Mutations in a minibinder against a DUF6916 domain-containing protein

A negatively charged glutamate sits on a strand among valines and aromatic residues at the site considered here, on a DUF6916 domain-containing protein from Alcanivoracaceae. All structures and effects described are computed, and none comes from a binding measurement.

Target sequence: MSDLLTLAQAHAACGSTFVTRVRSTAGEVCVPLLLEQVTESPARSGYVQFALLFTAPAAQPLVQATFLLTHDTLGETPVFLVPVGQRGDLIEYEAVFSYPEPTEPAGT

Starting binder, 84 residues: GFIFILLLEFDDYRIYLYKNKKGRERLMLFYLDDKGTLLPLYSNLAKKDKVTDKDVDEFFKEIEKIIKKDLDKKKEKVKKEINQ

The two are predicted to dock like this:
């Protein structure tokens, strides 16, 4: 898939690994990103808001950008990653989502 | 949970103060698309407990490259919001 992750997809994928490909001086490198945590914000009127915490090896640090992440069951999804910390040899990255709550039919 | 506070909106851009689950703050620039989705364009790094005026200066220096407008008045408004 090439759309943004849904909240349901994020919960289903929690604990699993996404992959992105980046260029290095030696060519293209695969960077594994473990989705460690999904944090929801309380529902605001009409919006779904959540954050994802990923970890990845510090040996291939990512600068903030939108990366195309691939996942075995979800396919491809664009994710804007921001480095927010480090835990040993792992860098922590956070992704924040905010979109309108999906509308049920017949909201008249 | 986390906190997500709108500080300023102009055109299709939105500037939020984001406070994550650990209580660390950062500024984020979003583009609001026609479906209401906030598409992130830039964030300063979440290395601090609280955003300062220097962080606002650096944030606006970077987003002016993206938006290509003079944002001095907007920068001062954001500083007032974070210091209230």
């Amino acid at each position: 898939m090439s759309d943004l992750l849904t909240l349901a997809q994020a919960h289903a994928a929690c604990g699993s690994t996404f992959v992105t490909r980046v260029r290095s001086t030696a060519g293209e490198v695969c960077v594994p990103l473990l989705l460690e945590q999904v944090t929801e914000s309380p529902a605001r009127s009409g919006y779904v808001q959540f954050a994802l915490l990923f970890t990845a090896p510090a040996a291939q640090p990512l600068v903030q950008a939108t990366f195309l992440l691939t996942h075995d069951t979800l396919g491809e999804t664009p994710v804007f990653l921001v480095p927010v910390g480090q835990r040993g040899d792992l860098i922590e990255y956070e992704a924040v989502f905010s979109y309108p709550e999906p509308t049920e039919p017949a909201g008249t | 949970g986390f906190i997500f506070i709108l500080l300023l909106e102009f055109d299709d851009y939105r500037i939020y103060l984001y406070k994550n689950k650990k209580g660390r703050e950062r500024l984020m620039l979003f583009y609001l698309d026609d479906k209401g989705t906030l598409l992130p364009l830039y964030s300063n790094l979440a290395k601090k407990d609280k955003v300062t005026d220097k962080d606002v200066d650096e944030f606006f220096k970077e987003i002016e490259k993206i938006i290509k407008k003079d944002l001095d008045k907007k920068k001062e408004k954001v500083k007032k919001e974070i210091n209230q």

That glutamate is target Glu94, and binder Tyr18 and Arg26 both reach it. On one side, binder Phe2 lies against the target's Thr39 to Ser41 and Gln49 to Ala51. On the other, the binder's fourth strand runs past target Ser98, Phe80, Val82 and Gln64. At each step, a script introduces two binder mutations into the reference, meaning the best design so far.

Step 1. With p.Arg24Asn and p.Leu45Met, predicted binding is essentially unchanged. Asn24 gives up the arginine's hydrogen bond to the backbone of target Val84, while Met45 rests on target Pro83 as the leucine does. The hydrogen bond appears dispensable, and the starting design remains the reference.

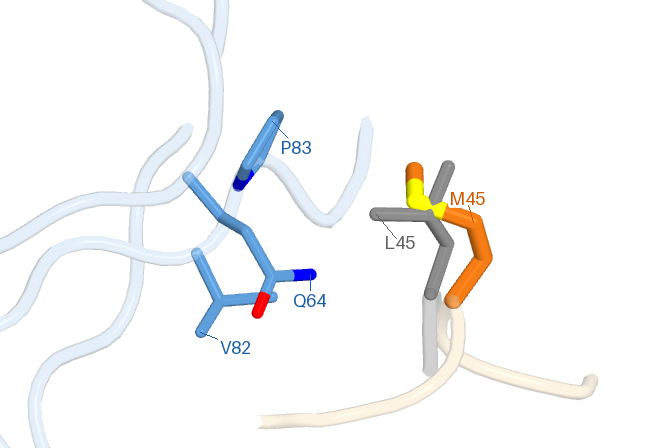
The p.Leu45Met mutation near target Gln64, Val82 and Pro83, with the old side chain gray, the new one orange and target residues blue. These views use one predicted model apiece and draw its polar contacts as dashes; the text counts only contacts that most of the models share.

Step 2. The mutations p.Tyr18Trp and p.Leu41Asn reduce predicted binding sharply. Trp18 still covers target Glu94 and Val96 but lacks the hydroxyl that hydrogen-bonds to Glu94. Binder position 41 only grazes target Phe80 in either form. The lost bond is a plausible cause, though a polar Asn41 could also unsettle the binder's strand. The pair is discarded.

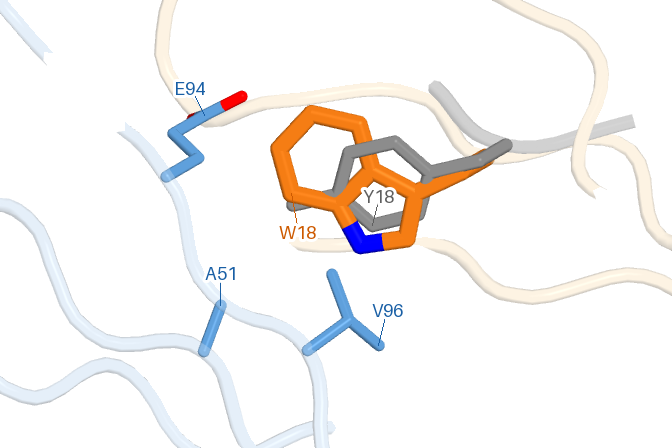
The p.Tyr18Trp mutation beside target Ala51, Glu94 and Val96.

Step 3. Combining p.Arg24Phe with p.Ala46Leu leaves predicted affinity about level. Both original residues touch target Val84, the arginine by a hydrogen bond and the alanine by packing, and neither replacement keeps a steady contact. This edge of the site seems to contribute little. The reference stands.

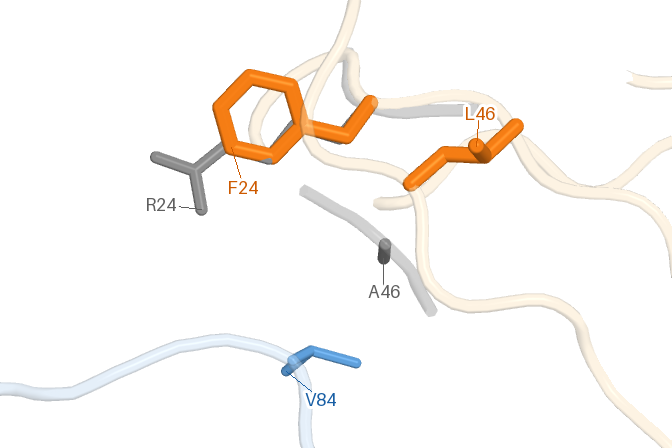
The p.Ala46Leu and p.Arg24Phe mutations with target Val84.

Step 4. After p.Phe2Thr and p.Ser43Ile, predicted affinity falls steeply. Thr2 hydrogen-bonds to target Ser41 and still meets Thr39, but loses the ring's packing against Glu40, Gln49, Phe50 and Ala51. Ile43 keeps the backbone bond to target Gln64 and adds contact with Phe80, while binder Ala46 leaves target Val84. The new polar bonds may be poor compensation for lost nonpolar cover, although Ile43 could share the blame. Neither mutation is kept.

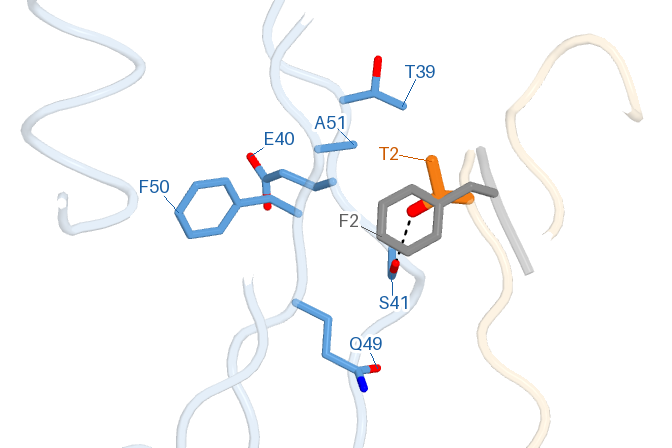
The p.Phe2Thr mutation among target Thr39 to Ser41 and Gln49 to Ala51.

Step 5. The pair p.Phe4His and p.Leu38Tyr makes no appreciable difference to predicted binding. His4 stays against target Gln49 and adds a hydrogen bond to it. Tyr38 preserves the backbone pairing with target Ser98 and reaches Tyr47, while binder Phe2 loses touch with target Gln49. The added contacts bring no net benefit, and the reference is retained.

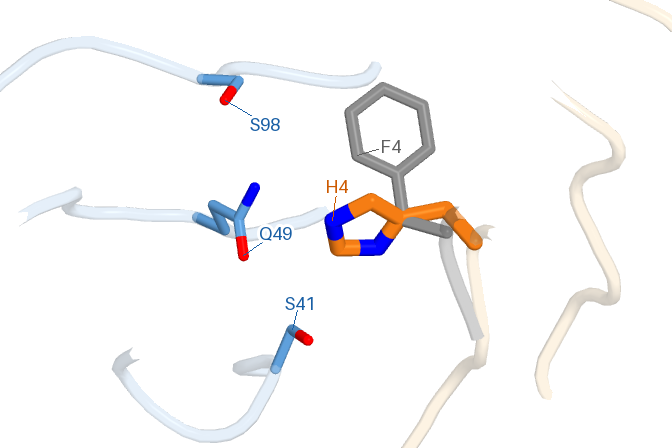
The p.Phe4His mutation near target Ser41, Gln49 and Ser98.

Step 6. With p.Arg26Glu and p.Thr37Ala, predicted binding is greatly reduced, and the variant is dropped. No reliable bound arrangement emerges, so only the original contacts can be read: Arg26 lies on target Val82 and forms a salt bridge with Glu94, and Thr37 rests on target Tyr99. A glutamate facing Glu94 would turn attraction into repulsion, and alanine would offer Tyr99 less surface.

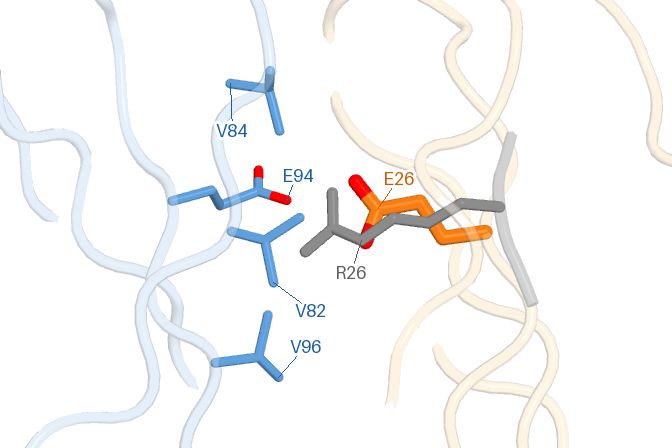
The p.Arg26Glu mutation with target Val82, Val84, Glu94 and Val96.

Step 7. Introducing p.Phe2His and p.Arg26Leu lowers predicted affinity. His2 retains only target Thr39 and Ala51 from the phenylalanine's broad footprint. Leu26 still covers target Val82 but cannot form the salt bridge with Glu94. Either loss could be responsible. The smaller penalty than in step 6 is consistent with a neutral residue at position 26 being less harmful than an acid. The reference stays.

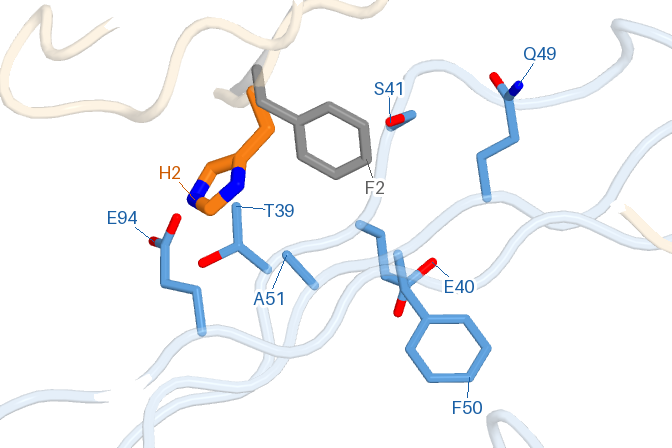
The p.Phe2His mutation, with target residues including Thr39, Gln49, Phe50 and Ala51.

Step 8. For p.Lys35Ala with p.Pro40Ala, predicted affinity falls a long way. Lys35 only brushes target Pro100, whereas Pro40 sits against target Phe80, and neither alanine holds a steady contact. The binder also shifts on the target, and its Ala46 leaves target Val84. Proline both packs well on aromatic rings and restricts the backbone, making its removal the likelier cause. The pair is rejected.

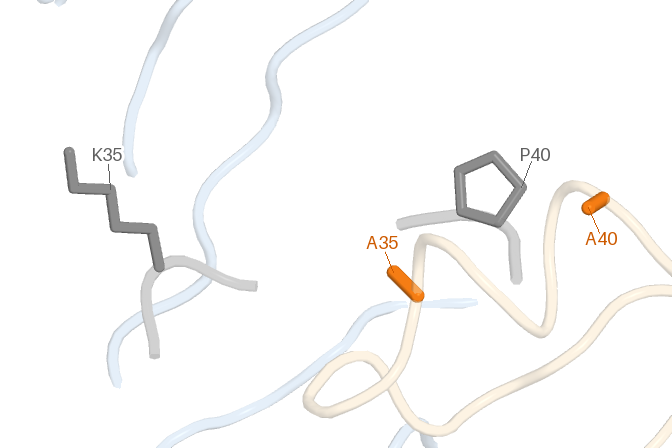
The p.Pro40Ala and p.Lys35Ala mutations, with the old binder laid onto the new pose and no target residue close enough to draw.

Step 9. The combination of p.Arg26Glu and p.Ala46Val reduces predicted binding severely and is not kept. The model cannot place this variant with confidence. Ala46 ordinarily touches target Val84, but step 3 suggests that contact is expendable. Suspicion therefore falls on the mutation shared with step 6, which reverses the charge opposite target Glu94.

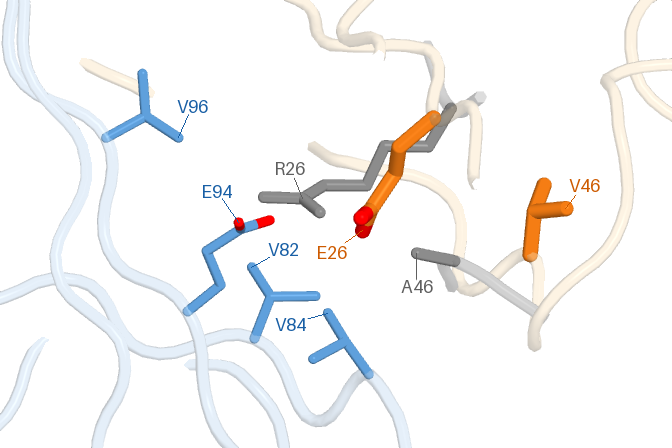
The p.Arg26Glu and p.Ala46Val variant laid onto the earlier pose, with target Val82, Val84, Glu94 and Val96.

Step 10. Under p.Lys21Phe and p.Ser43Tyr, predicted affinity drops steeply. Phe21 loses the lysine's faint contact with target Gln37 and Thr39. Tyr43 keeps the serine's contacts with target Gln64 and Val82, yet elsewhere the salt bridge from binder Arg26 to target Glu94 disappears, as does the Ala46 contact with target Val84. Bulk at position 43 may displace its neighbours, which would also fit step 4. The reference is unaltered.

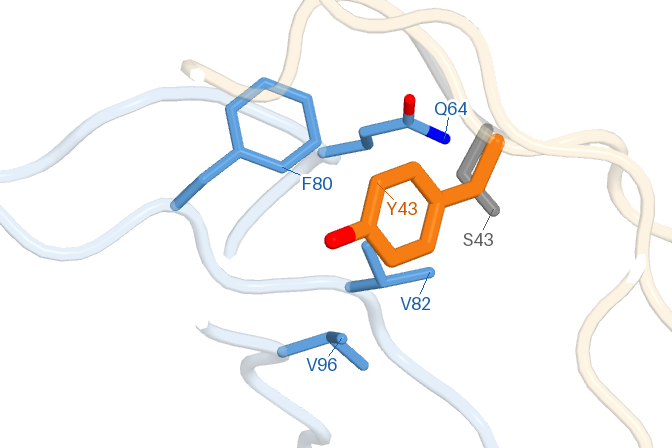
The p.Ser43Tyr mutation beside target Gln64, Phe80, Val82 and Val96.

Step 11. With p.Asp11Gly and p.Thr37Val, predicted binding holds steady. Binder position 11 lies in a loop with no lasting target contact. Val37, nearly the same shape as threonine, rests on target Tyr99 in the same way, so the hydroxyl seems unnecessary. Neither mutation is adopted here.

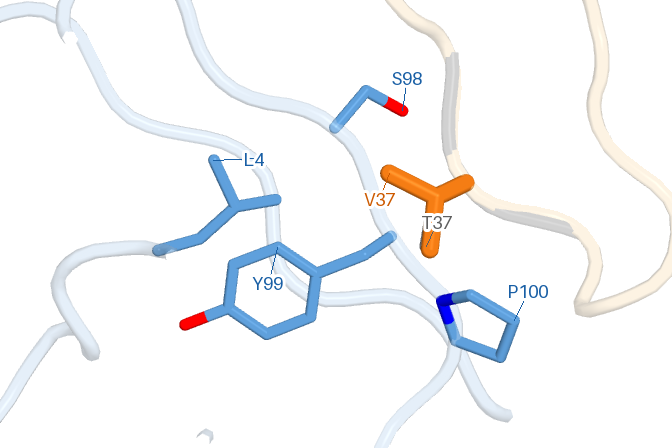
The p.Thr37Val mutation near target Leu4, Ser98, Tyr99 and Pro100.

Step 12. With p.Phe2Ile and p.Thr37Val, predicted affinity rises, and the variant becomes the reference. Ile2 packs against target Thr39, Ser41, Phe50 and Ala51, dropping the packing on Glu40 and Gln49 but adding a backbone hydrogen bond to Ser41. Val37 stays on target Tyr99. Binder Lys21 and Phe30 also settle onto target Thr39 and Val96, respectively. Since Val37 appears neutral in step 11, the gain probably comes from Ile2, whose compact nonpolar side chain may let the loop sit closer.

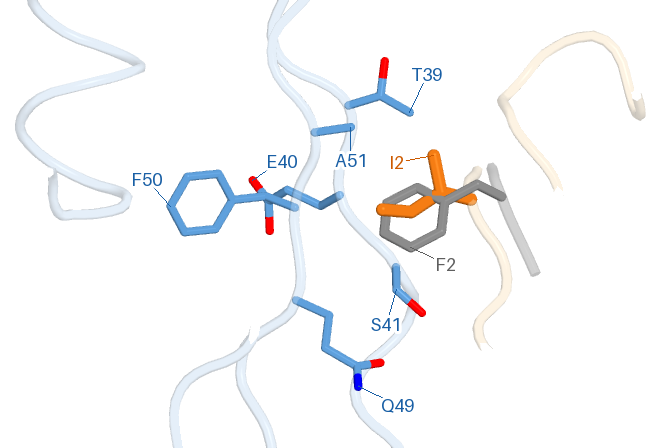
The p.Phe2Ile mutation among target Thr39 to Ser41 and Gln49 to Ala51.

Step 13. Adding p.Phe4Arg and p.Pro40Ile greatly reduces predicted binding, and both are discarded. The variant's position on the target is uncertain. In the reference, Phe4 covers target Gln49 and Val96, and Pro40 meets target Phe80. A charge beside the nonpolar Val96 could be costly, as could removal of the proline, which is also lost in step 8.

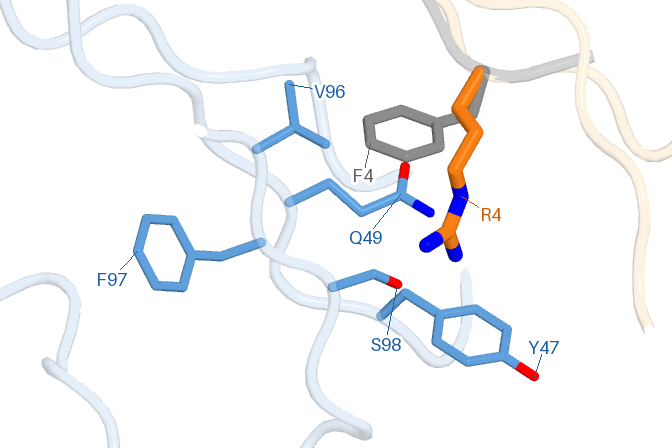
The variant carrying p.Phe4Arg laid onto the earlier pose, with target Tyr47, Gln49, Val96, Phe97 and Ser98.

Step 14. The mutations p.Lys21Tyr and p.Leu41Met leave predicted affinity much as it is. Tyr21 spreads from target Thr39 onto Gln37 and Leu53, while Met41, like leucine, only skims target Phe80. Extra contact at this rim brings no evident gain, so the reference stays. Tolerance of a ring at position 21 also points toward Tyr43 as the problem in step 10.

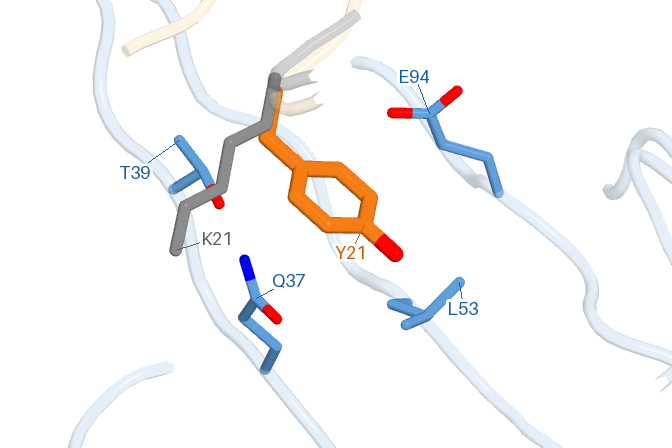
The p.Lys21Tyr mutation with target Gln37, Thr39, Leu53 and Glu94.

Step 15. When p.Arg26Glu accompanies p.Val37Ala, predicted affinity falls heavily, and the variant is set aside. No trustworthy complex is obtained. The mutations remove the salt bridge to target Glu94 and shrink the side chain on target Tyr99. Repulsion between Glu26 and target Glu94 would explain steps 6, 9 and 15 together, so the cost of Ala37 itself remains unknown.

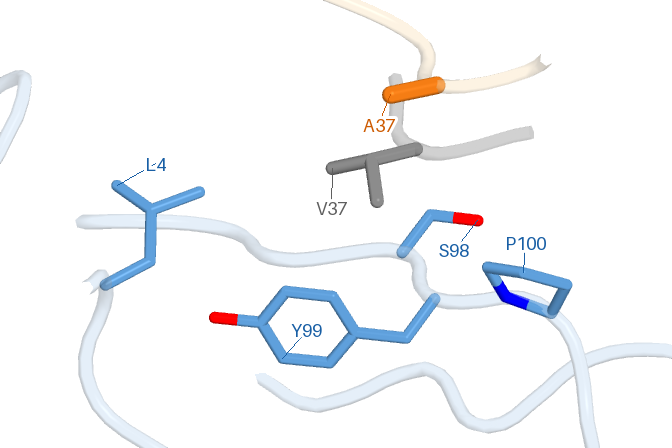
The variant carrying p.Val37Ala laid onto the earlier pose, with target Leu4, Ser98, Tyr99 and Pro100.

Step 16. With p.Phe4Met and p.Lys74Glu, predicted binding is improved, and both are carried into a new reference. Met4 covers target Gln49 and Val96 just as phenylalanine does, and position 74, in the binder's second helix, has no steady target contact in either form. Binder Ile2 loses its backbone bond to target Ser41, and binder Phe30 leaves target Val96. The contacts do not explain the gain, and neither mutation can be credited alone.

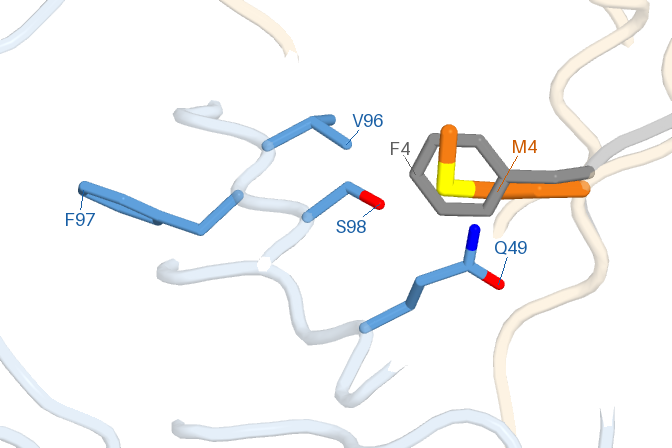
The p.Phe4Met mutation near target Gln49, Val96, Phe97 and Ser98.

Step 17. Pairing p.Tyr42His with p.Leu45Val has little effect on predicted binding. His42 exchanges packing against target Gln64 for a hydrogen bond to it, and the shorter Val45 only just reaches target Gln64, Val82 and Pro83. This region seems permissive, unless the two changes offset each other. The reference is retained.

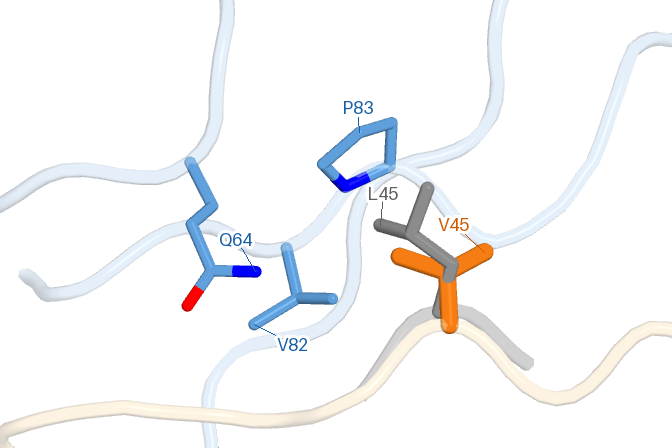
The p.Leu45Val mutation beside target Gln64, Val82 and Pro83.

Step 18. With p.Ile2Leu and p.Leu38Thr, predicted affinity falls. Leu2 packs on the same target residues as isoleucine, but its backbone bonds to Ser41, whereas Ile2 in the current reference pairs with the backbone of Glu40. Thr38 hydrogen-bonds to target Ser98 but loses the leucine's packing there. Position 38 may need a larger side chain, as the tolerated tyrosine of step 5 suggests, or branching at position 2 may matter. Neither mutation is kept.

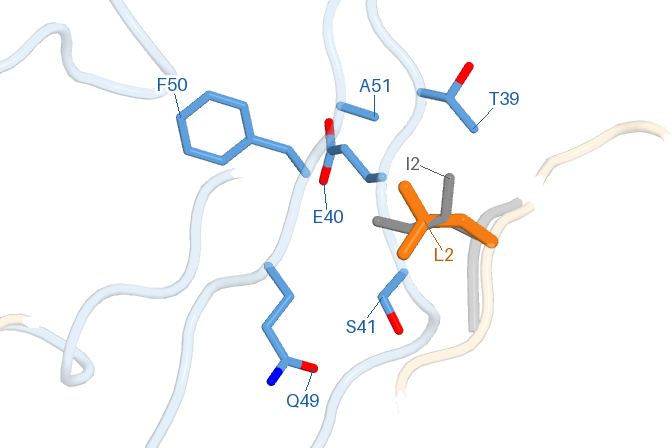
The p.Ile2Leu mutation among target Thr39 to Ser41 and Gln49 to Ala51.

Step 19. The pair p.Tyr18Lys and p.Tyr42Phe reduces predicted binding sharply and is rejected. Lys18 forms a salt bridge with target Glu94 and still touches Val96, while Phe42 remains against target Gln64. Binder Ile2 loses its backbone bond to target Glu40, and binder Lys21 leaves target Thr39. Together with step 2, this suggests that position 18 benefits from tyrosine's combination of ring and hydroxyl, although Phe42 may contribute to the loss.

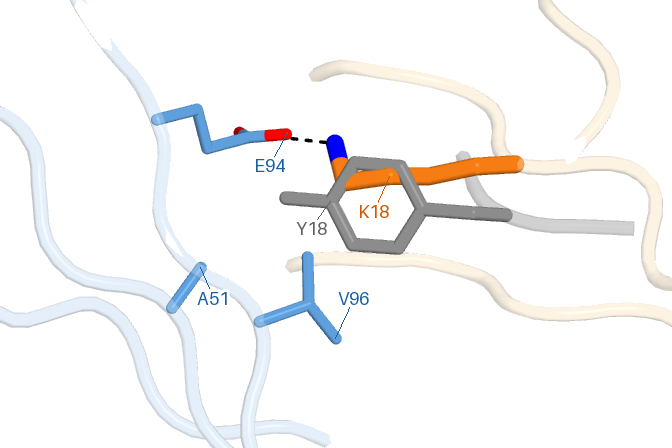
The p.Tyr18Lys mutation beside target Ala51, Glu94 and Val96.

The best design overall is that of step 16, carrying p.Phe2Ile, p.Phe4Met, p.Thr37Val and p.Lys74Glu. Its predicted binding is improved over the start, and its interface is modelled with confidence.

Final binder: GIIMILLLEFDDYRIYLYKNKKGRERLMLFYLDDKGVLLPLYSNLAKKDKVTDKDVDEFFKEIEKIIKKDLDKEKEKVKKEINQ

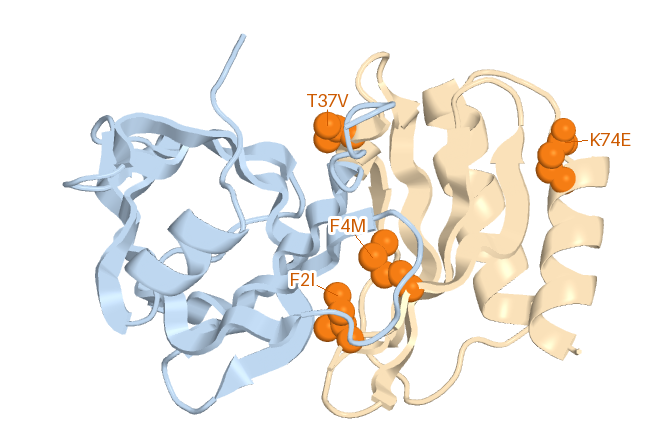
The final complex, with the target pale blue, the binder pale orange and side chains that differ from the start as orange spheres.

For this target, the predictions favor two binder partners for Glu94: Arg26 for a salt bridge, and Tyr18 for a hydrogen bond and cover over Val96. They also favor a nonpolar residue at binder position 2, preferably isoleucine, against target Thr39, Ser41, Phe50 and Ala51, and an uncharged one such as methionine at position 4, over target Gln49 and Val96. Along the binder's fourth strand, the preferred pattern is valine or threonine at 37 on target Tyr99, a sizeable residue at 38 pairing with target Ser98, proline at 40 on target Phe80, and a small serine at 43 by target Gln64 and Val82. Binder positions 21, 24, 45 and 46 appear more forgiving.

Because the mutations come in pairs, these preferences are inferences. The clearest thing to avoid is an acid at binder position 26. The predictions also argue against polar residues at 2, bulk at 43, replacing Tyr18 or Pro40, and trading nonpolar packing for hydrogen bonds at positions 2 and 38.